Interviewer: The target is a bacterial DUF3291 domain-containing protein: MPVVSVTRLRLRSAWFLPAFLFHAIRSQLQSKRAAGNISTQVLNDANLAFWTLTVWRDKDAMRAYMISGAHKTAMPKLMAWCDEAAMADWTQDHPAPPSWADAHKRLIAEGRRSKVRQPSRRQLDFVIPPPRA

The starting nanobody, numbered sequentially, is: QVQLQESGGGLVQPGGSLRLSCAASGSTFIILFAGWYRQVPGKERELVATIFFNGSTLFADSARGRFTISRGNAKNTVYLQMNNLKPEDTAVYYCWSIVVGEKIFETWGQGTQVTVSS

Computed backbone of the complex, before any changes:
């Protein structure tokens, strides 16, 4: 069954933008080229927040992407650069990506926080603003 | 290999304007993201402006309303228009970009001096 993954990352400072964007585009290309990727969408949100929405043929395809390549290399850096990081994944019976609003609802209801090194108040309280899309 | 060429810096009086240019040279490079940082001696480099591939922009508070950032579609060039310059804007301005050719590169220019003084 298709698997959807949503991730929201917020940079704690604009200082990290060039390095973050370098990693983000490499991870985006990795996901689009990865076996079992159905779609990859990104959103540049307000307040240095960035969303990624991917759809995979199955959970094994998603896991293979997450533990390898540019995505794996960037994770320790993202935990240092970001003060908010949350993700959710779920199965659905069709391959179409959900809307950003529906992905946000899933993230609130079912998501989990990543361990960022310097969490914001919203991160500590698990408060996720809606995407500006 | 990708190289960034910065130009347009110099000496200007308070209230004046400068236009900085940053051009990617080389074969068939595409600029995905670009922007400007500035550095005053003895201080950390700070963000000035960023332009994204979709044309949206991000500005530091000190630059918002006075500076604009744009790109040329036919040329691999990004511009920073700086208006109503103040002595506090005096710094070395560094262009940065993320470019695509056979691979993806993050690259920085060598810096251009902007001096605002009476």
């Amino acid at each position: 069954m298709p698997v959807v993954s949503v991730t929201r990352l917020r940079l704690r400072s604009a200082w990290f933008l060039p390095a973050f964007l370098f990693h983000a585009i490499r991870s985006q290309l990795q996901s689009k080229r990865a076996a079992g990727n159905i779609s990859t969408q990104v959103l540049n949100d307000a307040n240095l927040a960035f969303w990624t929405l991917t759809v995979w043929r199955d959970k094994d395809a998603m896991r293979a992407y997450m533990i390898s390549g540019a995505h794996k290399t960037a994770m320790p850096k993202l935990m240092a650069w970001c003060d908010e990081a949350a993700m959710a994944d779920w199965t659905q019976d069709h391959p179409a990506p959900p809307s950003w609003a529906d992905a946000h609802k899933r993230l609130i209801a079912e998501g989990r926080r990543s361990k960022v090194r310097q969490p914001s108040r919203r991160q500590l309280d698990f408060v996720i603003p809606p995407p500006r899309a | 290999q990708v190289q960034l060429q910065e130009s347009g810096g110099g000496l200007v009086q308070p209230g004046g304007s400068l236009r900085l240019s940053c051009a990617a040279s080389g074969s068939t490079f595409i600029i995905l993201f670009a922007g400007w940082y500035r550095q005053v001696p003895g201080k950390e480099r700070e963000l000035v402006a960023t332009i994204f591939f979709n044309g949206s922009t991000l500005f530091a508070d000190s630059a918002r309303g006075r500076f604009t950032i744009s790109r040329g579609n036919a040329k691999n060039t990004v511009y920073l228009q700086m208006n109503n310059l103040k002595p506090e804007d005096t710094a070395v301005y560094y262009c940065w970009s993320i470019v695509v050719g056979e691979k993806i590169f993050e690259t920085w220019g060598q810096g251009t001096q902007v001096t605002v003084s009476s």

Designer: All structures and binding effects here are computed predictions, not measurements.

Interviewer: What does p.Phe33Trp/p.Phe52Trp do to the nanobody?

Designer: The predicted effect is strongly negative. In the starting design, Phe33 in CDR1 rests on the target's helical Leu21 and Ile25, while Phe52 in CDR2 meets target Leu21, Asn44 and Phe50. With two tryptophans, no reliable binding pose emerges. Larger rings may crowd their shared neighbor, Leu21, but either mutation could be responsible.

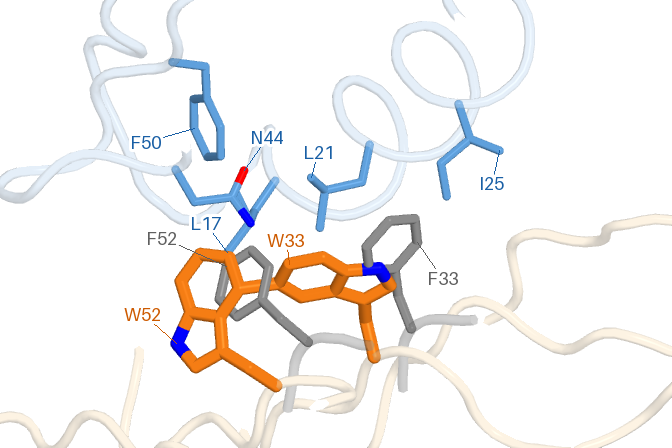
Nanobody p.Phe33Trp/p.Phe52Trp near target Leu21, Ile25, Asn44 and Phe50, with old side chains gray, new ones orange and target residues blue. In every panel, a dashed line is a polar contact in that particular model; some don't hold up in repeat predictions, and the text doesn't count them.

Interviewer: How about p.Phe53Ala, in CDR2?

Designer: It is predicted to be helpful, and this variant becomes the baseline. Neither phenylalanine nor alanine makes a lasting contact with the target, so the contacts don't explain the gain. Removing a bulky ring might let the loop settle more comfortably.

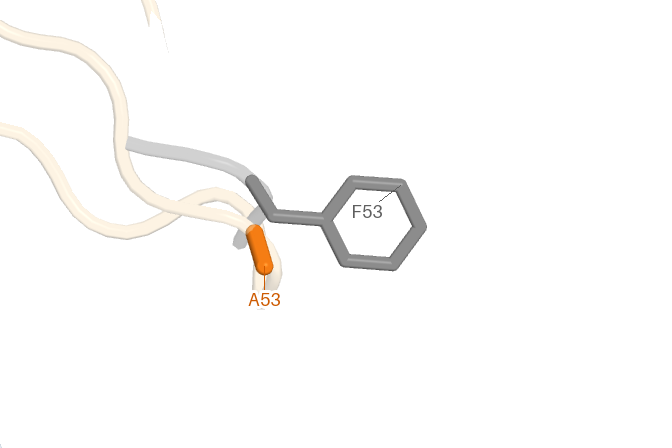
Nanobody p.Phe53Ala, with no target residue near enough to show.

Interviewer: With Ala53 in place, what happens with p.Leu32Pro/p.Ile98Met?

Designer: That pair is predicted to be very harmful. Leu32 in CDR1 lies against target Ile25, which proline only grazes. In CDR3, Met98 keeps isoleucine's contacts with target Leu21 and Phe22. Elsewhere, the nanobody's Leu58 and Ile104 pick up target Leu48 and Leu29 respectively, but its Glu106 loses Pro18 and Phe22. This suggests a shifted fit, perhaps because proline constrains the backbone, though methionine may contribute.

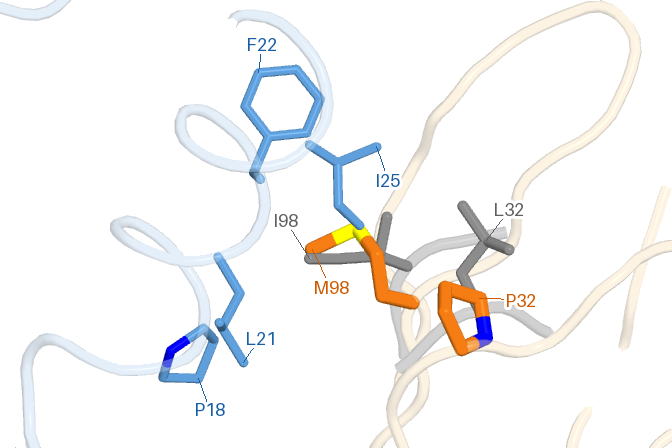
Nanobody p.Leu32Pro/p.Ile98Met beside target Pro18, Leu21, Phe22 and Ile25.

Interviewer: And p.Phe33Leu/p.Phe105Ile?

Designer: The predicted effect is negative. Phe33 engages only Leu21 of the target in this baseline, whereas leucine reaches Ile25 too. Position 105 in CDR3 just brushes target Phe22 with either side chain, and the nanobody's Ile104 loses its hold on Ile25. That loss may outweigh the new contact, but I can't assign it to one mutation.

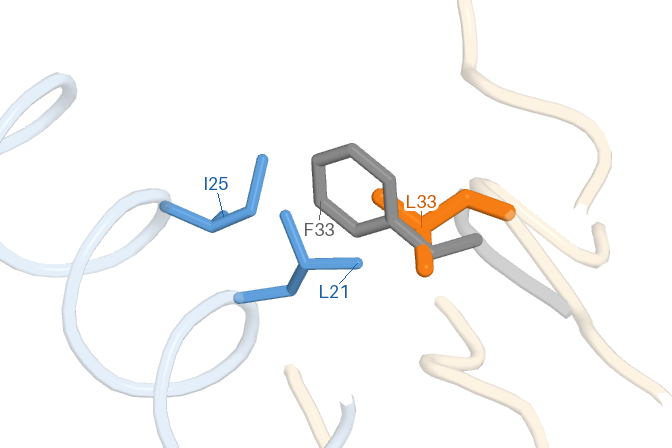
Nanobody p.Phe33Leu with target Leu21 and Ile25.

Interviewer: What comes of p.Trp96Phe by itself?

Designer: A strongly negative predicted effect. Trp96 in CDR3 spans Pro18 and Leu21 on the target helix, and phenylalanine leaves the complex without a convincing pose. As this is a single mutation, the loss belongs to this position. Being aromatic is apparently not enough, and tryptophan's broad double ring is probably needed to cover both residues.

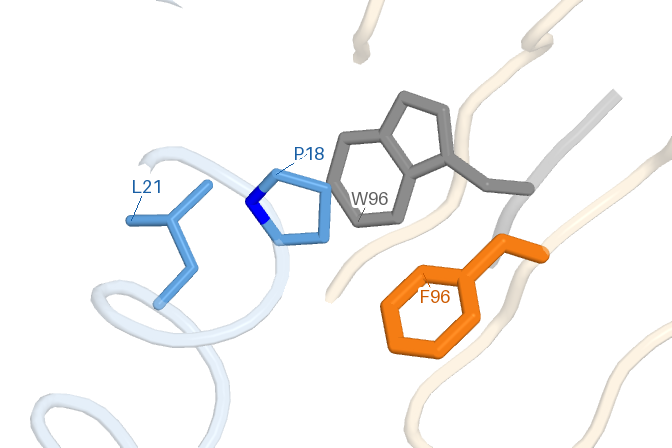
Nanobody p.Trp96Phe next to target Pro18 and Leu21.

Interviewer: How does p.Ser56Pro/p.Ile98Phe fare?

Designer: It is predicted to be very harmful. The baseline's Ser56 in CDR2 sits at the edge of target Asn44, and its Ile98 fits against target Leu21 and Phe22. The variant has no dependable pose. Proline could distort CDR2, or phenylalanine could be too large for the space beside the helix.

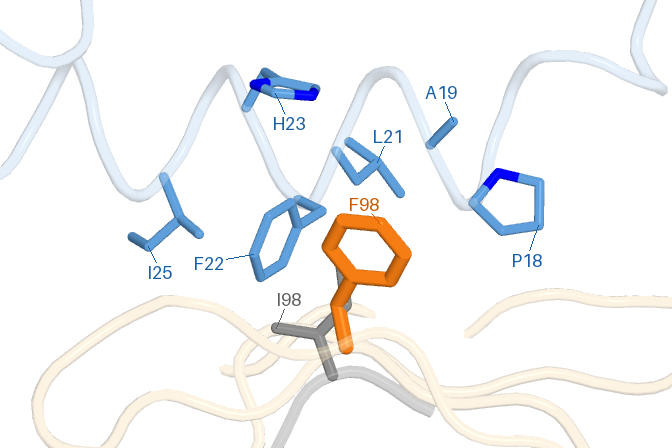
Nanobody p.Ile98Phe, overlaid on the baseline pose, near target Leu21 and Phe22.

Interviewer: What about p.Phe52Tyr/p.Trp96Val?

Designer: The predicted effect is heavily negative, and the pose becomes uncertain. Tyrosine adds a hydroxyl where the nanobody's Phe52 meets target Leu21, Asn44 and Phe50, and valine removes most of the side chain that covers target Pro18 and Leu21. Since a milder reduction of Trp96 is already costly, valine could account for this, which leaves tyrosine's own effect unknown.

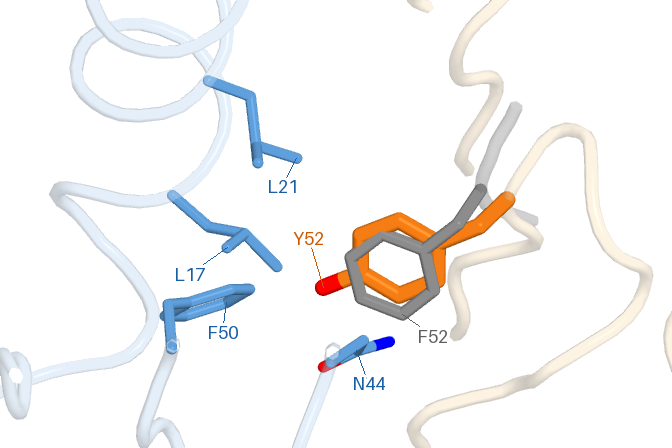
Nanobody p.Phe52Tyr among target Leu17, Leu21, Asn44 and Phe50.

Interviewer: What is the prediction for p.Leu58Asp/p.Ile104Trp?

Designer: Very harmful. Leu58 in CDR2 lightly touches target Leu17 and Leu48, while Ile104 in CDR3 nestles against target Phe22 and Ile25. No trustworthy pose remains after the change. Aspartate brings a charge toward oily side chains and tryptophan adds considerable bulk against the helix, so either is a plausible cause.

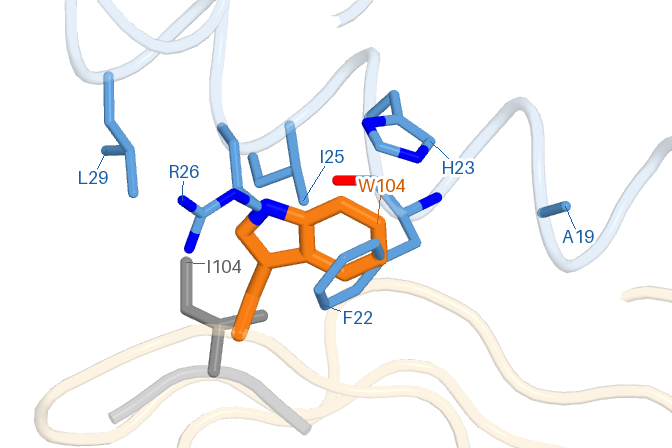
Nanobody p.Ile104Trp, overlaid on the baseline pose, near target Phe22, Ile25, Arg26 and Leu29.

Interviewer: And if the mutations are p.Phe33Arg/p.Trp96Met?

Designer: Then the predicted effect is strongly negative. The nanobody's Phe33 and Trp96 both lean on target Leu21, with Trp96 also covering Pro18, and without them no pose is well supported. Arginine's charge would be costly to bury there, and flexible methionine lacks tryptophan's flat surface. The result fits a need for Trp96 without isolating arginine's part.

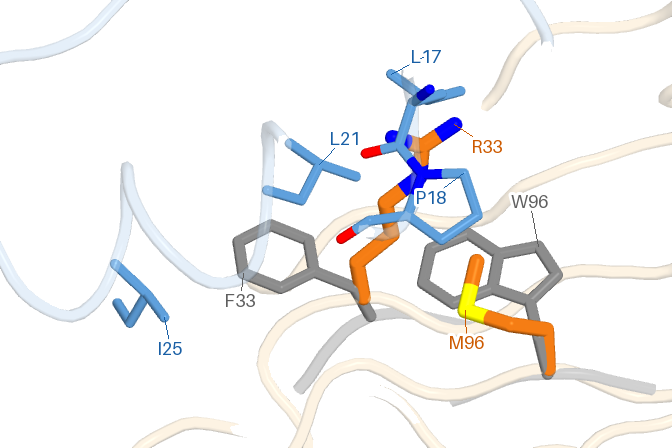
Nanobody p.Phe33Arg/p.Trp96Met, overlaid on the baseline pose, near target Leu17, Pro18, Leu21 and Ile25.

Interviewer: Where does p.Phe52Ile/p.Phe105Asp lead?

Designer: To a large negative effect in the prediction, again without a credible pose. Branched isoleucine may not bridge target Leu21, Asn44 and Phe50 as the Phe52 ring does. The nanobody's Phe105 only skims target Phe22, but aspartate there could unsettle CDR3 itself. The two effects can't be separated.

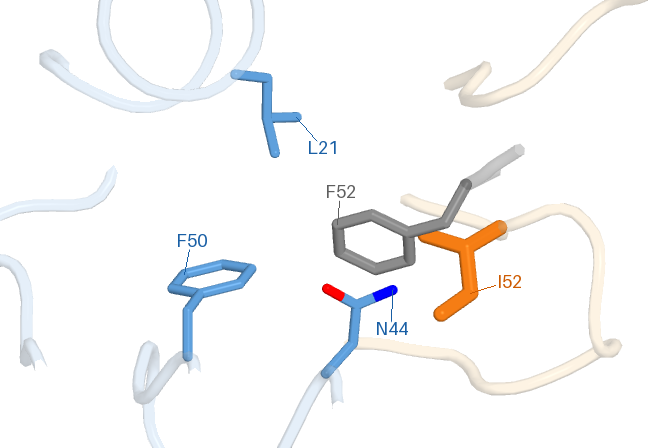
Nanobody p.Phe52Ile facing target Leu21, Asn44 and Phe50.

Interviewer: What does p.Leu58Val/p.Ile104Thr do?

Designer: This variant is predicted to be very harmful. Val58 gives up leucine's faint contacts with target Leu17 and Leu48. Thr104 still meets target Phe22 but no longer Ile25. Both side chains are shorter and threonine is also polar, so reduced hydrophobic coverage is a reasonable explanation for the pair.

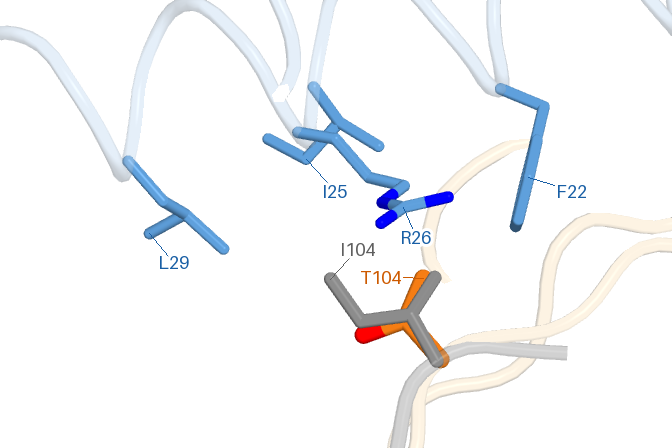
Nanobody p.Ile104Thr alongside target Phe22, Ile25, Arg26 and Leu29.

Interviewer: How about p.Ser56Leu/p.Ile104Val?

Designer: Its predicted effect is sharply negative. Leu56 presses against target Asn44, which serine hardly reaches, and Val104 retains both target Phe22 and Ile25. However, the nanobody's Phe52 loses target Leu21. Leucine may displace CDR2, or valine may fill its site less well, so contacts at the mutated positions alone would be a misleading guide.

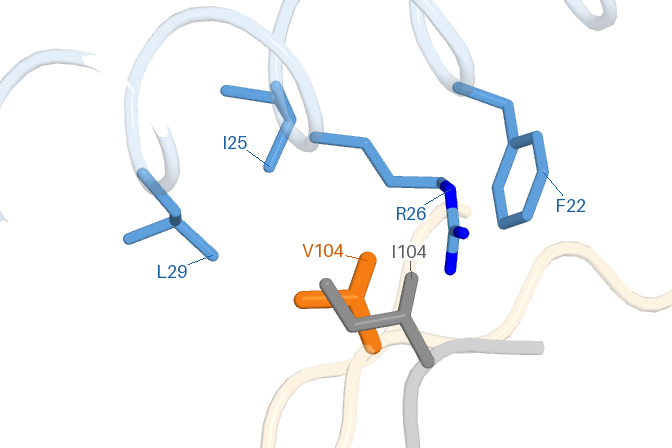
Nanobody p.Ile104Val beside target Phe22, Ile25, Arg26 and Leu29.

Interviewer: And p.Leu58Pro on its own?

Designer: Proline is predicted to be very harmful. Leucine's light contacts with target Leu17 and Leu48 disappear, and the neighboring nanobody residue Phe59 now meets target Leu48 and Phe50. Meanwhile, the nanobody's Phe52 loses Leu21, and its Leu32 and Ile104 both lose Ile25. With changes in all three CDRs, I infer that position 58 helps set how the whole nanobody sits.

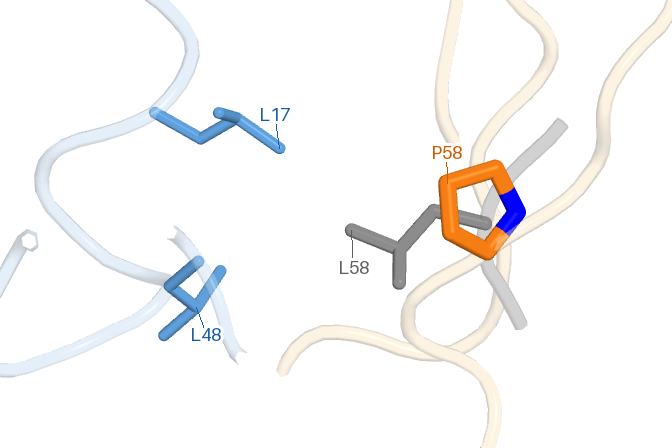
Nanobody p.Leu58Pro near target Leu17 and Leu48.

Interviewer: What happens with p.Phe33His/p.Glu106Leu?

Designer: The predicted effect is positive, and both mutations join Ala53 in the baseline. His33 keeps a flat ring against target Leu21. In CDR3, Leu106 contacts target Pro18 and Phe22, just as glutamate does. The partners are unchanged, but leucine offers these nonpolar residues a hydrocarbon surface instead of a charge. That is a plausible source of the gain, although histidine may share the credit.

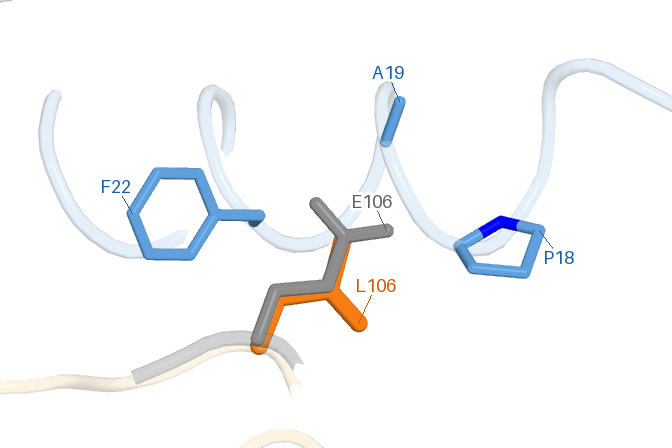
Nanobody p.Glu106Leu against target Pro18, Ala19 and Phe22.

Interviewer: From there, what about p.Phe105Leu/p.Leu106Thr?

Designer: The pair is predicted to be harmful. Position 105 remains marginal to target Phe22, while Thr106 loses target Pro18 and keeps only a glancing contact with Phe22. Glutamate and leucine both reach these two residues, so threonine is probably too short, though an effect from Leu105 can't be excluded.

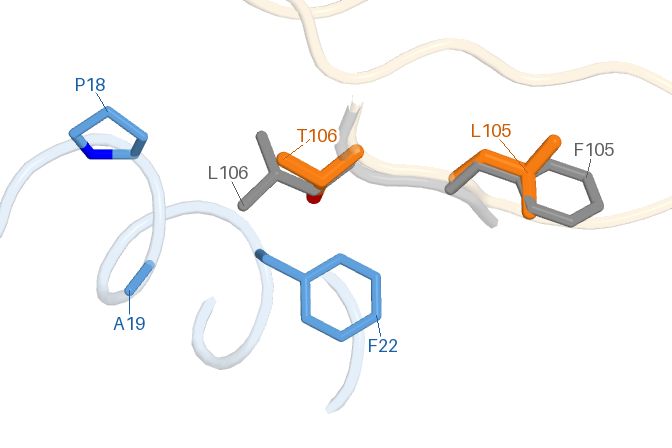
Nanobody p.Phe105Leu/p.Leu106Thr near target Pro18, Ala19 and Phe22.

Interviewer: What does p.Ser56Leu do without a second mutation?

Designer: Here the predicted effect is negative. Serine lies just within reach of target Asn44, whereas leucine makes no consistent target contact on this baseline. The earlier variant containing Leu56 also loses ground despite touching Asn44, so a small polar side chain seems better suited to this polar neighbor.

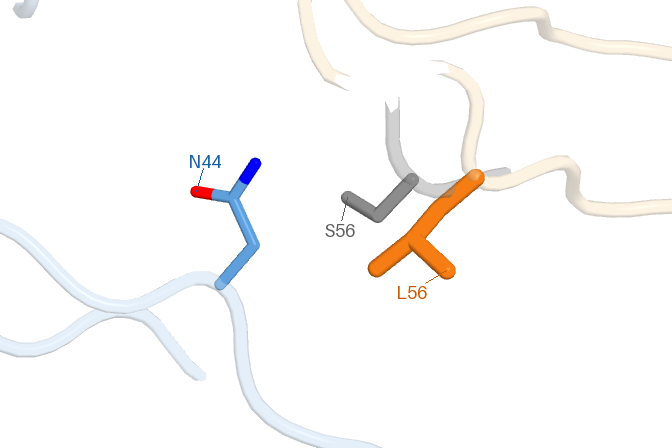
Nanobody p.Ser56Leu and target Asn44.

Interviewer: And p.Ile98Val/p.Val100Leu?

Designer: This CDR3 pair is predicted to be helpful and becomes the baseline. Val98 keeps target Phe22 but releases Leu21, and position 100 has no stable target contact before or after. Elsewhere, the nanobody's Ser56 gains a hydrogen bond to target Asn44, and its Ile104 adds target Arg26. A smaller residue at 98 may allow a closer fit, consistent with the losses in variants carrying methionine or phenylalanine there, but Leu100 could also reshape the loop.

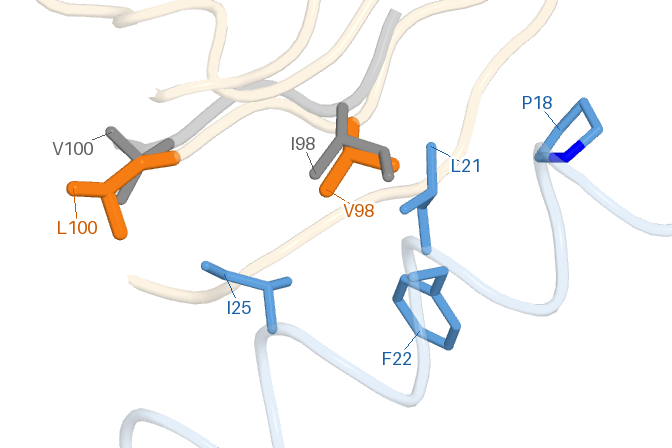
Nanobody p.Ile98Val/p.Val100Leu with target Pro18, Leu21, Phe22 and Ile25.

Interviewer: Which design is best overall?

Designer: That last variant, which carries p.Phe33His/p.Phe53Ala/p.Ile98Val/p.Val100Leu/p.Glu106Leu. Its predicted effect relative to the start is strongly positive, and its interface is modelled with confidence.

Its sequence is: QVQLQESGGGLVQPGGSLRLSCAASGSTFIILHAGWYRQVPGKERELVATIFANGSTLFADSARGRFTISRGNAKNTVYLQMNNLKPEDTAVYYCWSVVLGEKIFLTWGQGTQVTVSS

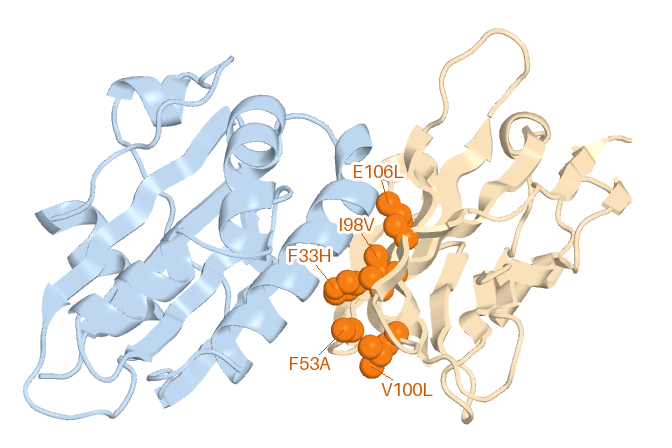
The final complex, with the target pale blue, the nanobody pale orange and side chains that differ from the start as orange spheres.

Interviewer: So what does this target want from a binder?

Designer: The predictions favor close, mostly hydrophobic coverage of the target's helical Pro18, Leu21, Phe22 and Ile25. On the nanobody, the clearest requirement is Trp96, a broad ring across Pro18 and Leu21. Around it, the favored design uses a compact histidine ring at 33, small valine at 98, and medium aliphatic side chains in Leu32, Ile104 and Leu106. Phe52 links the helix to target Asn44 and Phe50, and small, polar Ser56 hydrogen bonds to Asn44. Just off the interface, alanine is favored over phenylalanine at 53.

The nanobody's framework contributes too, though its positions go untested. Tyr37 hydrogen bonds to the backbone of target Ala14, Leu47 rests on that alanine, and Tyr37 and Trp108 meet Pro18. In CDR2, the unchanged Thr50 covers target Leu17.

The predictions argue most directly against shrinking Trp96, putting proline at 58 or putting leucine at 56. With less certainty, because the mutations come in pairs, they disfavor replacing Phe52, Ile104 or Phe105, adding bulk at 98, shortening Leu106, introducing proline at 32 or 56, and placing charges against the target's hydrophobic face.